# Swap by swap: an antibody Fv against a stress responsive protein

The target is a stress responsive protein, possibly a single domain of it.

Target sequence: MIKHIVFFKLEDNSEANKKFIQDKIMSMKGKIEYLKHIEVGINFSPEERAFDLALITDFESKEDLAAYAINPIHVEIVNYLKSVNTLTKVVDYEY

Starting antibody Fv: VH: QITLKESGPTLVKPTQTLTLTCTVSGFSLTSDYVHWIRQPPGKALEWLGVIFNDDIKSYNAAFMSRLTITKDNSKNQVVLTMNNMDPVDTATYYCARFYWGIMSFDYWGQGTLVTVSS VL: DIQMTQSPSSLSASVGDRVTITCKASQDIFSFLAWYQQKPGKAPKLLIYDASTRATGVPDRFSGSGYGTDFTFTISSLQPEDIATYFCQQNRTLRFTFGQGTKLEIK

Backbone model:
Amino acid sequence: MIKHIVFFKLEDNSEANKKFIQDKIMSMKGKIEYLKHIEVGINFSPEERAFDLALITDFESKEDLAAYAINPIHVEIVNYLKSVNTLTKVVDYEY
Amino acid sequence: QITLKESGPTLVKPTQTLTLTCTVSGFSLTSDYVHWIRQPPGKALEWLGVIFNDDIKSYNAAFMSRLTITKDNSKNQVVLTMNNMDPVDTATYYCARFYWGIMSFDYWGQGTLVTVSS
Amino acid sequence: DIQMTQSPSSLSASVGDRVTITCKASQDIFSFLAWYQQKPGKAPKLLIYDASTRATGVPDRFSGSGYGTDFTFTISSLQPEDIATYFCQQNRTLRFTFGQGTKLEIK
Repeated sequence: MIKHIVFFKLEDNSEANKKFIQDKIMSMKGKIEYLKHIEVGINFSPEERAFDLALITDFESKEDLAAYAINPIHVEIVNYLKSVNTLTKVVDYEY
Repeated sequence: QITLKESGPTLVKPTQTLTLTCTVSGFSLTSDYVHWIRQPPGKALEWLGVIFNDDIKSYNAAFMSRLTITKDNSKNQVVLTMNNMDPVDTATYYCARFYWGIMSFDYWGQGTLVTVSS
Repeated sequence: DIQMTQSPSSLSASVGDRVTITCKASQDIFSFLAWYQQKPGKAPKLLIYDASTRATGVPDRFSGSGYGTDFTFTISSLQPEDIATYFCQQNRTLRFTFGQGTKLEIK
């Protein structure tokens, strides 16, 4: 199994905007067969080092993760996130 | 089939509270959200606000002191309440579905004209 | 807030003419712009989303282009049923904002 984790900092980190972006990302749920798990968490910590959102996804293989990267549904999400993110960080690992 | 319909009074006196109900069918209010938008006669559309699932709300700052949006997912209803109505609030009020797949309002109610006058 | 400035405010054209309407955003909205048609006494109808993609069932004579701050909506050959007001709308950020509209009339 592959875990793909992405943290986002947002230009506008208001509660309503974080919810809007969370729901935009979650709109992929159930639409990509090899995307086995998707969750988006909204950060509650007030720390300066904290990010605003966490995306957590599961895939069965590295091949499925590569297919996800170019899936049109996911690509549309990435294009939107580029318009609202100021910083993105990624961790991929096997488990 | 997706539909939205606004209902409520068409005439309101100054200082009174307006309550409009948007009744939807063909989609779940938990997955796609209904926004309120108004249009004064001969003028541009004005976005009013939206309510999300966790009672998180976003309102246009120009109206937020007198605007409340609530929803009842089991009744398929989204309710707009606007206090202290004034003649400048005369407008057609729409509810519309924002669809995440296209990032746009793909379905609108027919609208209801609300006149604010003595 | 992102202001949407639309021009012209009104336009009169003949059947068969090419019609062009512009919309300018006060900030970069990338491609997150929609165009709506509103016929008299009716609700708006979505024509174009993502700056250039036609909504389902929209005739090919309607098109959109642009990226960033400058956007164009075109009717390639005006038809009598195209009498309407046309609006742009940014959907990059809440609060969503609309252009003031272009009223299109036929000579």

The site lies mainly on two helical stretches of the target, E15 to S27 and E76 to S83. All structures and binding outcomes here are computed predictions, not laboratory measurements.

Antibody residues carry HC (heavy chain) or LC (light chain) and are numbered sequentially along each chain; unprefixed residues are the target's. Each mutant is built on, and compared with, the working design, the best so far.

## HC F52W and LC R92E

What happens with a larger ring in CDR-H2 and a reversed charge in CDR-L3?

Result: The mutant comes out far behind in the prediction. LC E92 gives up arginine's salt bridge with E11 and hydrogen bonds to Y80 and S83. HC W52 keeps A16 and K19 but leaves F20. The antibody also shifts, breaking the salt bridge between HC D54 and K19.

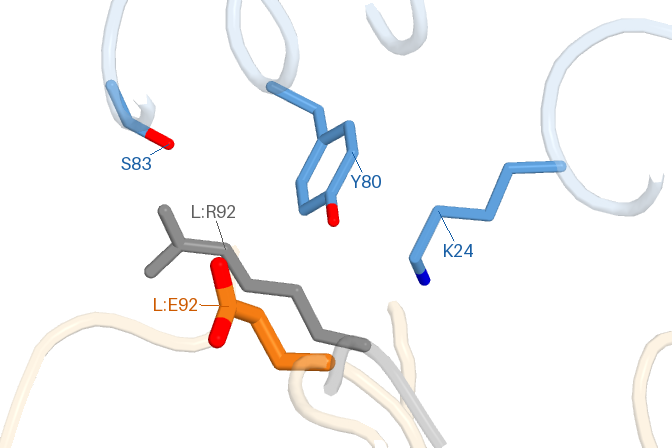
LC R92E near K24, Y80 and S83, overlaid on the new pose, with the old side chain gray, the new orange and target residues blue. The close-ups each come from a single predicted structure, whose polar contacts are dashed; the description keeps to bonds found in a majority of the models.

## HC I56E and HC Y99R

How do new charges in CDR-H2 and CDR-H3 fare?

Result: They fall far behind, and the complex cannot be modelled reliably. HC I56 rests against E15, A16 and K19, so glutamate there may be repelled by E15. HC Y99 only grazes K31, though its swap could also matter.

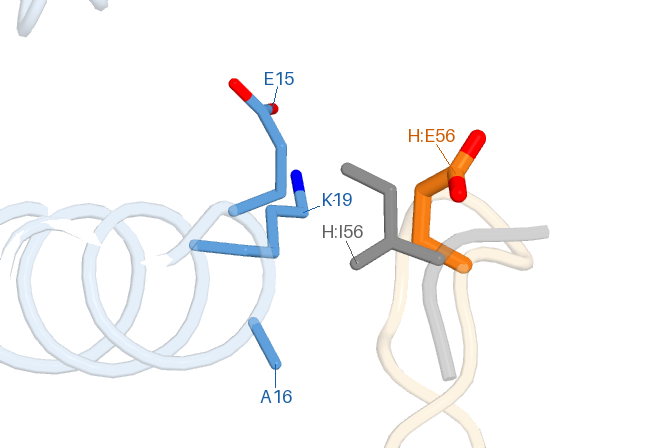
HC I56E overlaid on the earlier pose, beside E15, A16 and K19.

## HC I56N and LC R92K

What about asparagine in CDR-H2 with lysine in CDR-L3?

Result: The prediction puts this pair behind. LC K92 preserves arginine's contacts and adds V84, whereas HC N56 loses E15 and A16, keeping only K19. Nearby, the salt bridge from HC D54 to K19 disappears, so the heavy-chain swap seems the likelier cost.

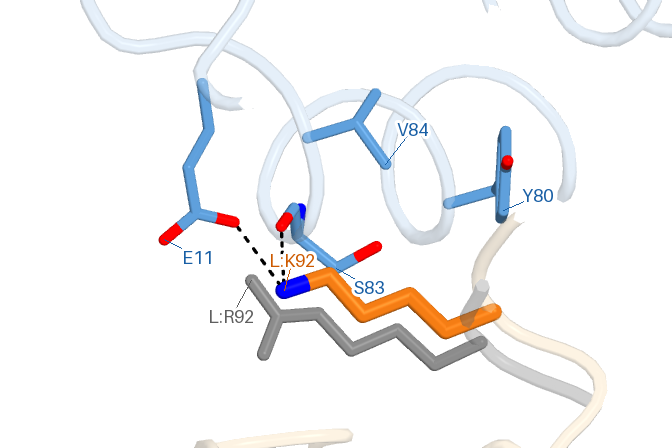
LC R92K with E11, Y80, S83 and V84.

## HC S58L and LC F96Y

What do a bulkier CDR-H2 residue and an added CDR-L3 hydroxyl do?

Result: This mutant lands far behind, with no dependable placement on the target. HC S58 only brushes A16, while LC F96 lies against F20. A hydroxyl may suit that nonpolar contact poorly, or leucine may crowd A16.

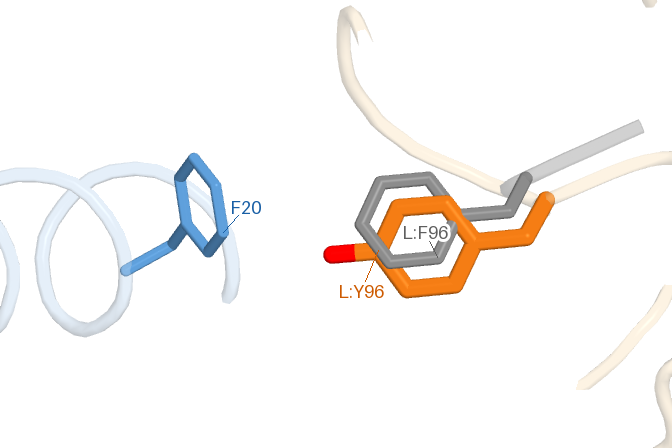
LC F96Y beside F20.

## HC F52I and HC W100M

Can nonaromatic hydrophobic residues replace two heavy-chain rings?

Result: The pair comes out far behind, and its pose is uncertain. HC F52 covers A16, K19 and F20, and HC W100 spans F20, D23, K24 and S27. Narrower side chains probably cover this helix less well.

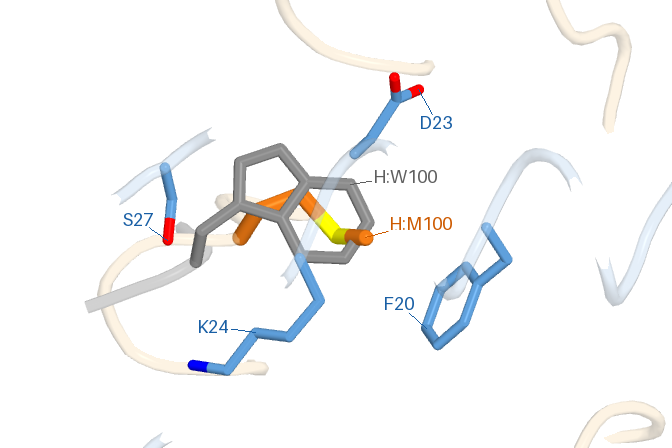
HC W100M with F20, D23, K24 and S27.

## HC F98G and LC F32E

What if phenylalanines in CDR-H3 and CDR-L1 become glycine and glutamate?

Result: Predicted binding drops far behind, without a trustworthy pose. Glycine removes a ring that meets F20, and glutamate replaces one that meets N79, Y80 and S83. Packing on both helices plausibly suffers.

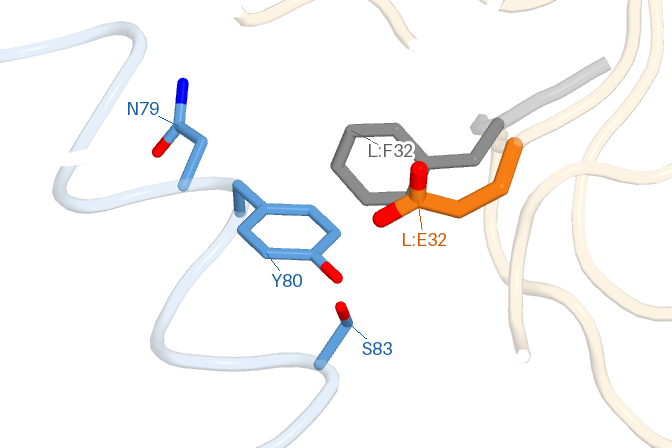
LC F32E overlaid on the earlier pose, near N79, Y80 and S83.

## HC F52Y and LC S31L

How does an added CDR-H2 hydroxyl combine with leucine in CDR-L1?

Result: The mutant comes out ahead in the prediction and becomes the working design. LC L31 reaches E76, where serine has no steady contact. HC Y52 keeps A16 and K19 but leaves F20.

As the antibody shifts, HC W100 gains M26 and K29, and the HC G101 backbone hydrogen-bonds to K31. These gains may outweigh the lost links from HC Y33 to D23 and HC D54 to K19, but neither swap can be credited alone.

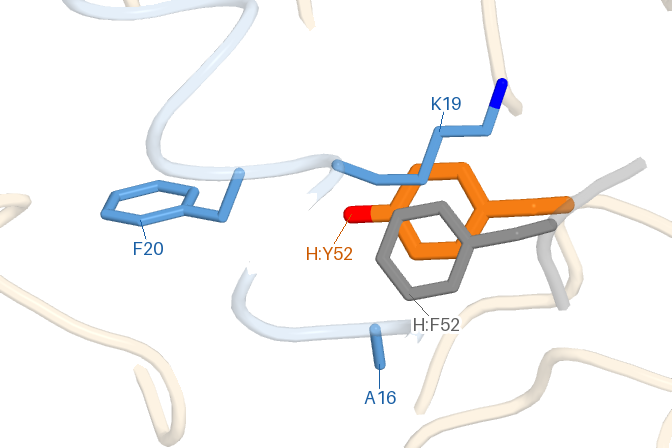
HC F52Y near A16, K19 and F20, with the old binder overlaid on the new pose.

## HC G101K and HC M103D

What follows from placing opposite charges in CDR-H3?

Result: They leave the mutant far behind. HC K101 retains the backbone bond to K31. HC D103 trades methionine's packing against F20, D23 and K24 for a salt bridge with K24, and HC F98 loses F20. The bridge apparently cannot repay the lost nonpolar contact.

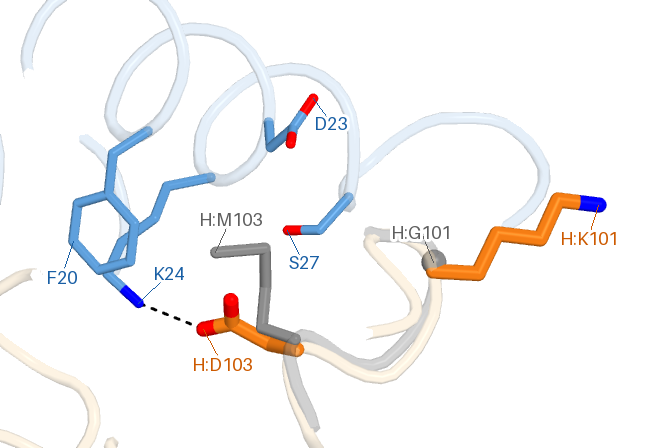
HC M103D and HC G101K with F20, D23, K24 and S27.

## HC W100N and LC L31Y

What if CDR-H3 loses an aromatic residue while CDR-L1 gains one?

Result: This combination finishes behind. LC Y31 touches E76 as leucine does, but HC N100 keeps only D23, giving up M26, S27 and K29. Asparagine's shorter reach is the likely cause.

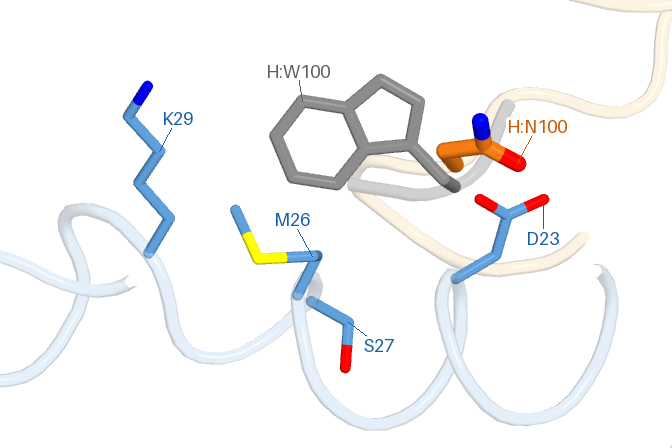
HC W100N with D23, M26, S27 and K29.

## LC L31R and LC R92I

How does the light chain take arginine in CDR-L1 and isoleucine in CDR-L3?

Result: The prediction is about level, so the working design stays. LC R31 still meets E76. LC I92 lies against Y80 without arginine's hydrogen bonds to Y80 and S83, suggesting that these are dispensable here, unless the other swap compensates.

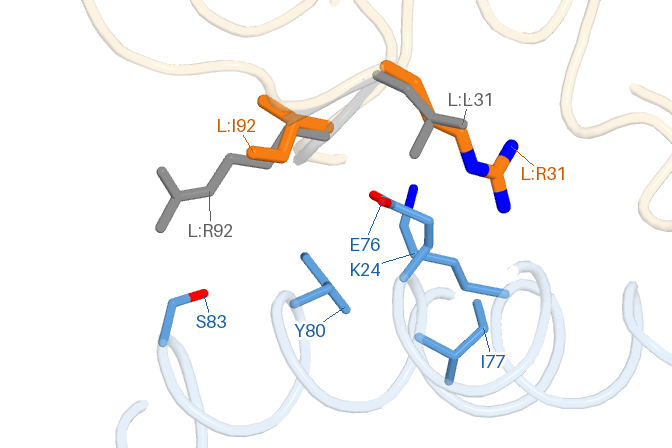
LC R92I and LC L31R with K24, E76, I77, Y80 and S83.

## HC I56Y and LC R92D

Where do tyrosine in CDR-H2 and aspartate in CDR-L3 lead?

Result: The mutant ends up far behind. Though larger, HC Y56 touches only E15, losing A16 and K19, perhaps because its ring fits poorly. LC D92 stays against Y80 but exchanges the hydrogen bonds to Y80 and S83 for a backbone bond to K24.

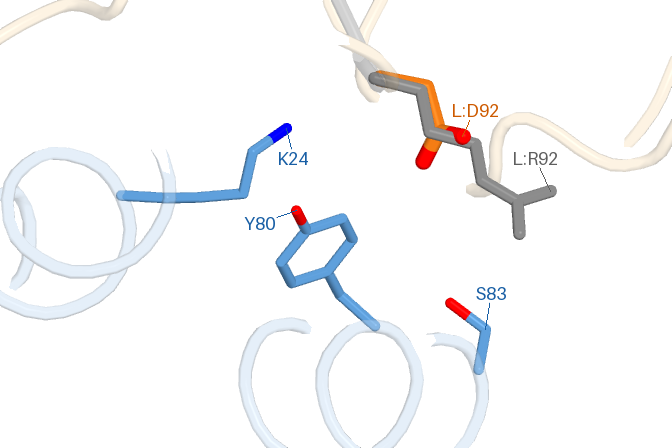
LC R92D with K24, Y80 and S83.

## HC Y52L and HC S58Y

Does it matter where CDR-H2 carries its tyrosine?

Result: This arrangement comes out far behind. HC L52 still meets A16 and K19, and HC Y58 settles against A16, which serine only skims. The antibody moves, but the contacts do not explain the drop.

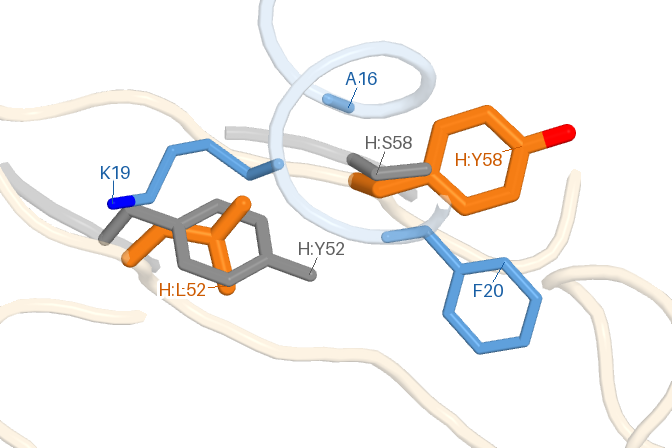
HC Y52L and HC S58Y with A16, K19 and F20.

## HC M103D and LC R92K

How does aspartate in CDR-H3 fare alongside lysine in CDR-L3?

Result: The pair is behind in the prediction. HC D103 forms a salt bridge with K24 but lacks methionine's contacts with F20 and D23, and HC F98 again loses F20. LC K92 touches Y80 without arginine's hydrogen bonds. Reduced cover of F20 may be the main cost.

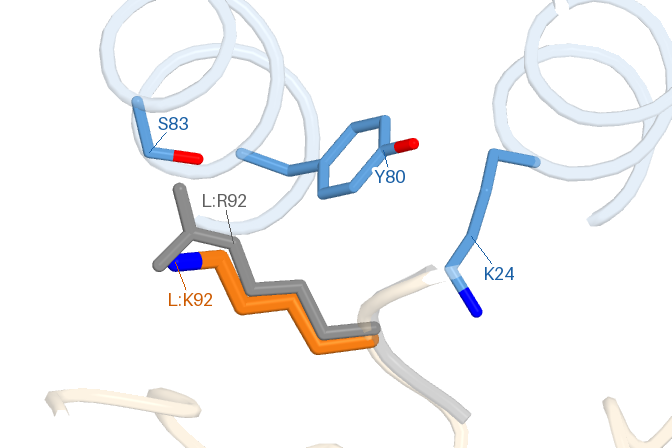
LC R92K with K24, Y80 and S83.

## HC M103N and LC R92W

What about neutral asparagine and tryptophan at those positions?

Result: They come out far behind. HC N103 keeps K24 and hydrogen-bonds to S27 but leaves F20 and D23. LC W92 rests on Y80 and S83 without the hydrogen bonds, and LC F30 loses Y80. At HC 103, lost packing seems to matter even without a charge.

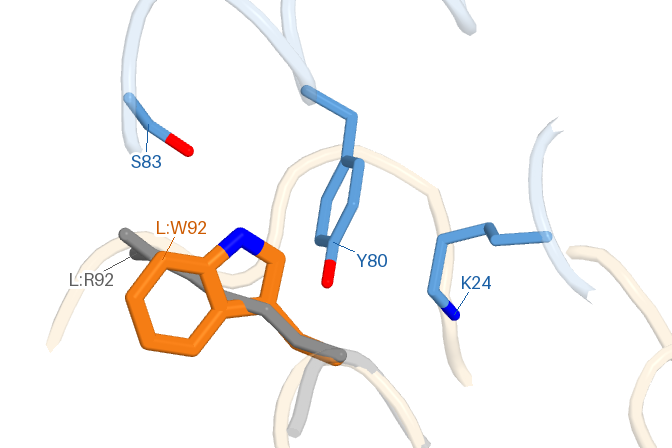
LC R92W with K24, Y80 and S83.

## HC M103D and LC R92E

And if both positions are acidic?

Result: The prediction places this mutant far behind and settles on no reliable pose. It removes both the methionine against F20 and the arginine against Y80 and S83, which may weaken both sides of the interface.

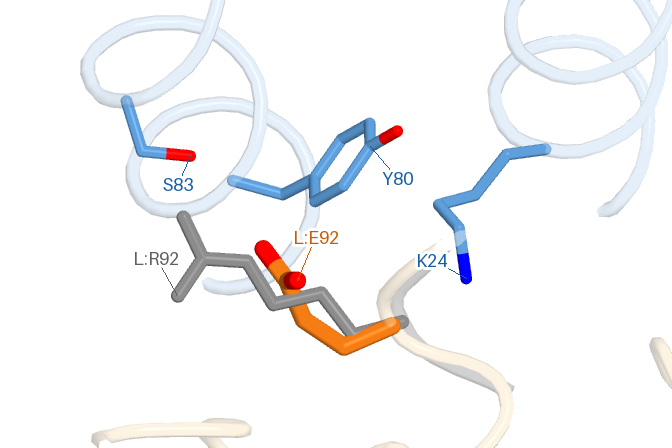
LC R92E overlaid on the earlier pose, near K24, Y80 and S83.

## HC Y52N and LC F30H

Can smaller polar residues serve in CDR-H2 and CDR-L1?

Result: These swaps fall far behind, leaving the antibody's placement unclear. HC Y52 lies over A16 and K19, and LC F30 over N79, Y80 and S83. The replacements probably offer too little nonpolar surface.

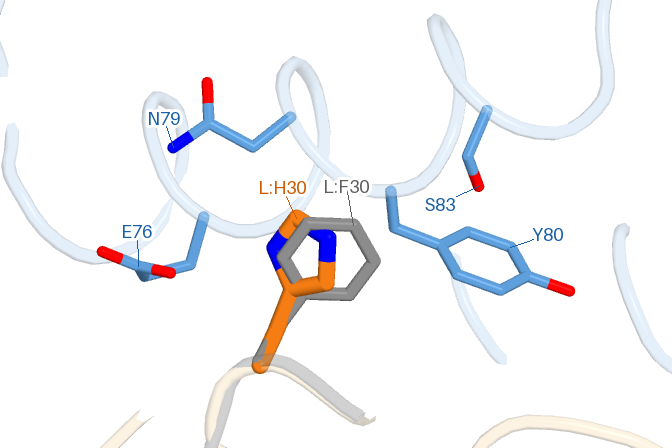
LC F30H overlaid on the earlier pose, near E76, N79, Y80 and S83.

## HC I56V and HC W100Y

What comes of valine in CDR-H2 and tyrosine in CDR-H3?

Result: The mutant comes out ahead, and both swaps are kept. HC V56 holds E15 and A16 but releases K19, while HC Y100 holds D23, M26 and S27 but releases K29. HC F98 also loses F20. Both swaps preserve the side chain's general character, but the contacts do not explain the gain.

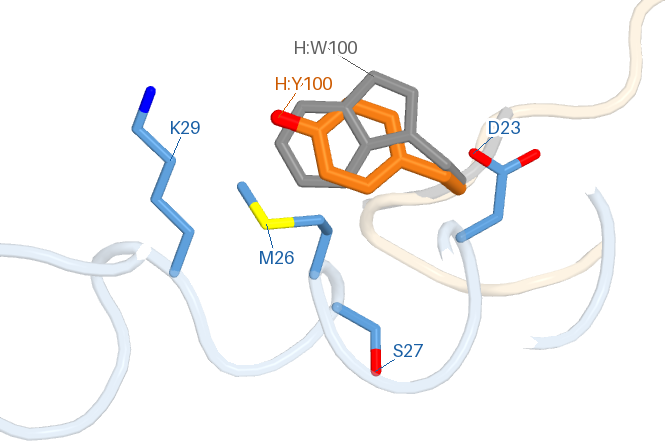
HC W100Y with D23, M26, S27 and K29.

## The design with HC F52Y, I56V, W100Y and LC S31L

This working design is the best overall. It comes out far ahead of the start in predicted binding, with a confidently modelled interface.

Final sequence: VH: QITLKESGPTLVKPTQTLTLTCTVSGFSLTSDYVHWIRQPPGKALEWLGVIYNDDVKSYNAAFMSRLTITKDNSKNQVVLTMNNMDPVDTATYYCARFYYGIMSFDYWGQGTLVTVSS VL: DIQMTQSPSSLSASVGDRVTITCKASQDIFLFLAWYQQKPGKAPKLLIYDASTRATGVPDRFSGSGYGTDFTFTISSLQPEDIATYFCQQNRTLRFTFGQGTKLEIK

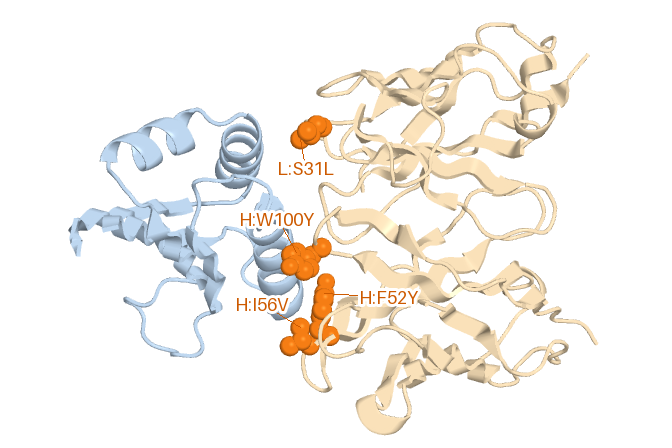
The final complex, with the target pale blue, the binder pale orange and the changed side chains as orange spheres.

## What does this target want from a binder?

The predictions favor aromatic and hydrophobic side chains along both helices, although paired swaps leave individual contributions uncertain. On the first helix, they favor tyrosine at HC 52 over A16 and K19, compact valine at HC 56 beside E15 and A16, and tyrosine at HC 100 across D23, M26 and S27. HC M103, LC L94 and LC F96 surround F20, while the HC G101 backbone reaches the loop at K31.

On the second helix, LC F30 and LC F32 cover Y80, and LC L31 joins the framework residue LC Y67 at E76. LC R92 meets Y80 and S83, though isoleucine there holds level when paired with LC R31.

The predictions argue against short polar residues at HC 103, even when they form a salt bridge or hydrogen bond. They also disfavor mutants with nonaromatic residues at HC 52 or HC 100, polar or bulky ones at HC 56, or acids at LC 92.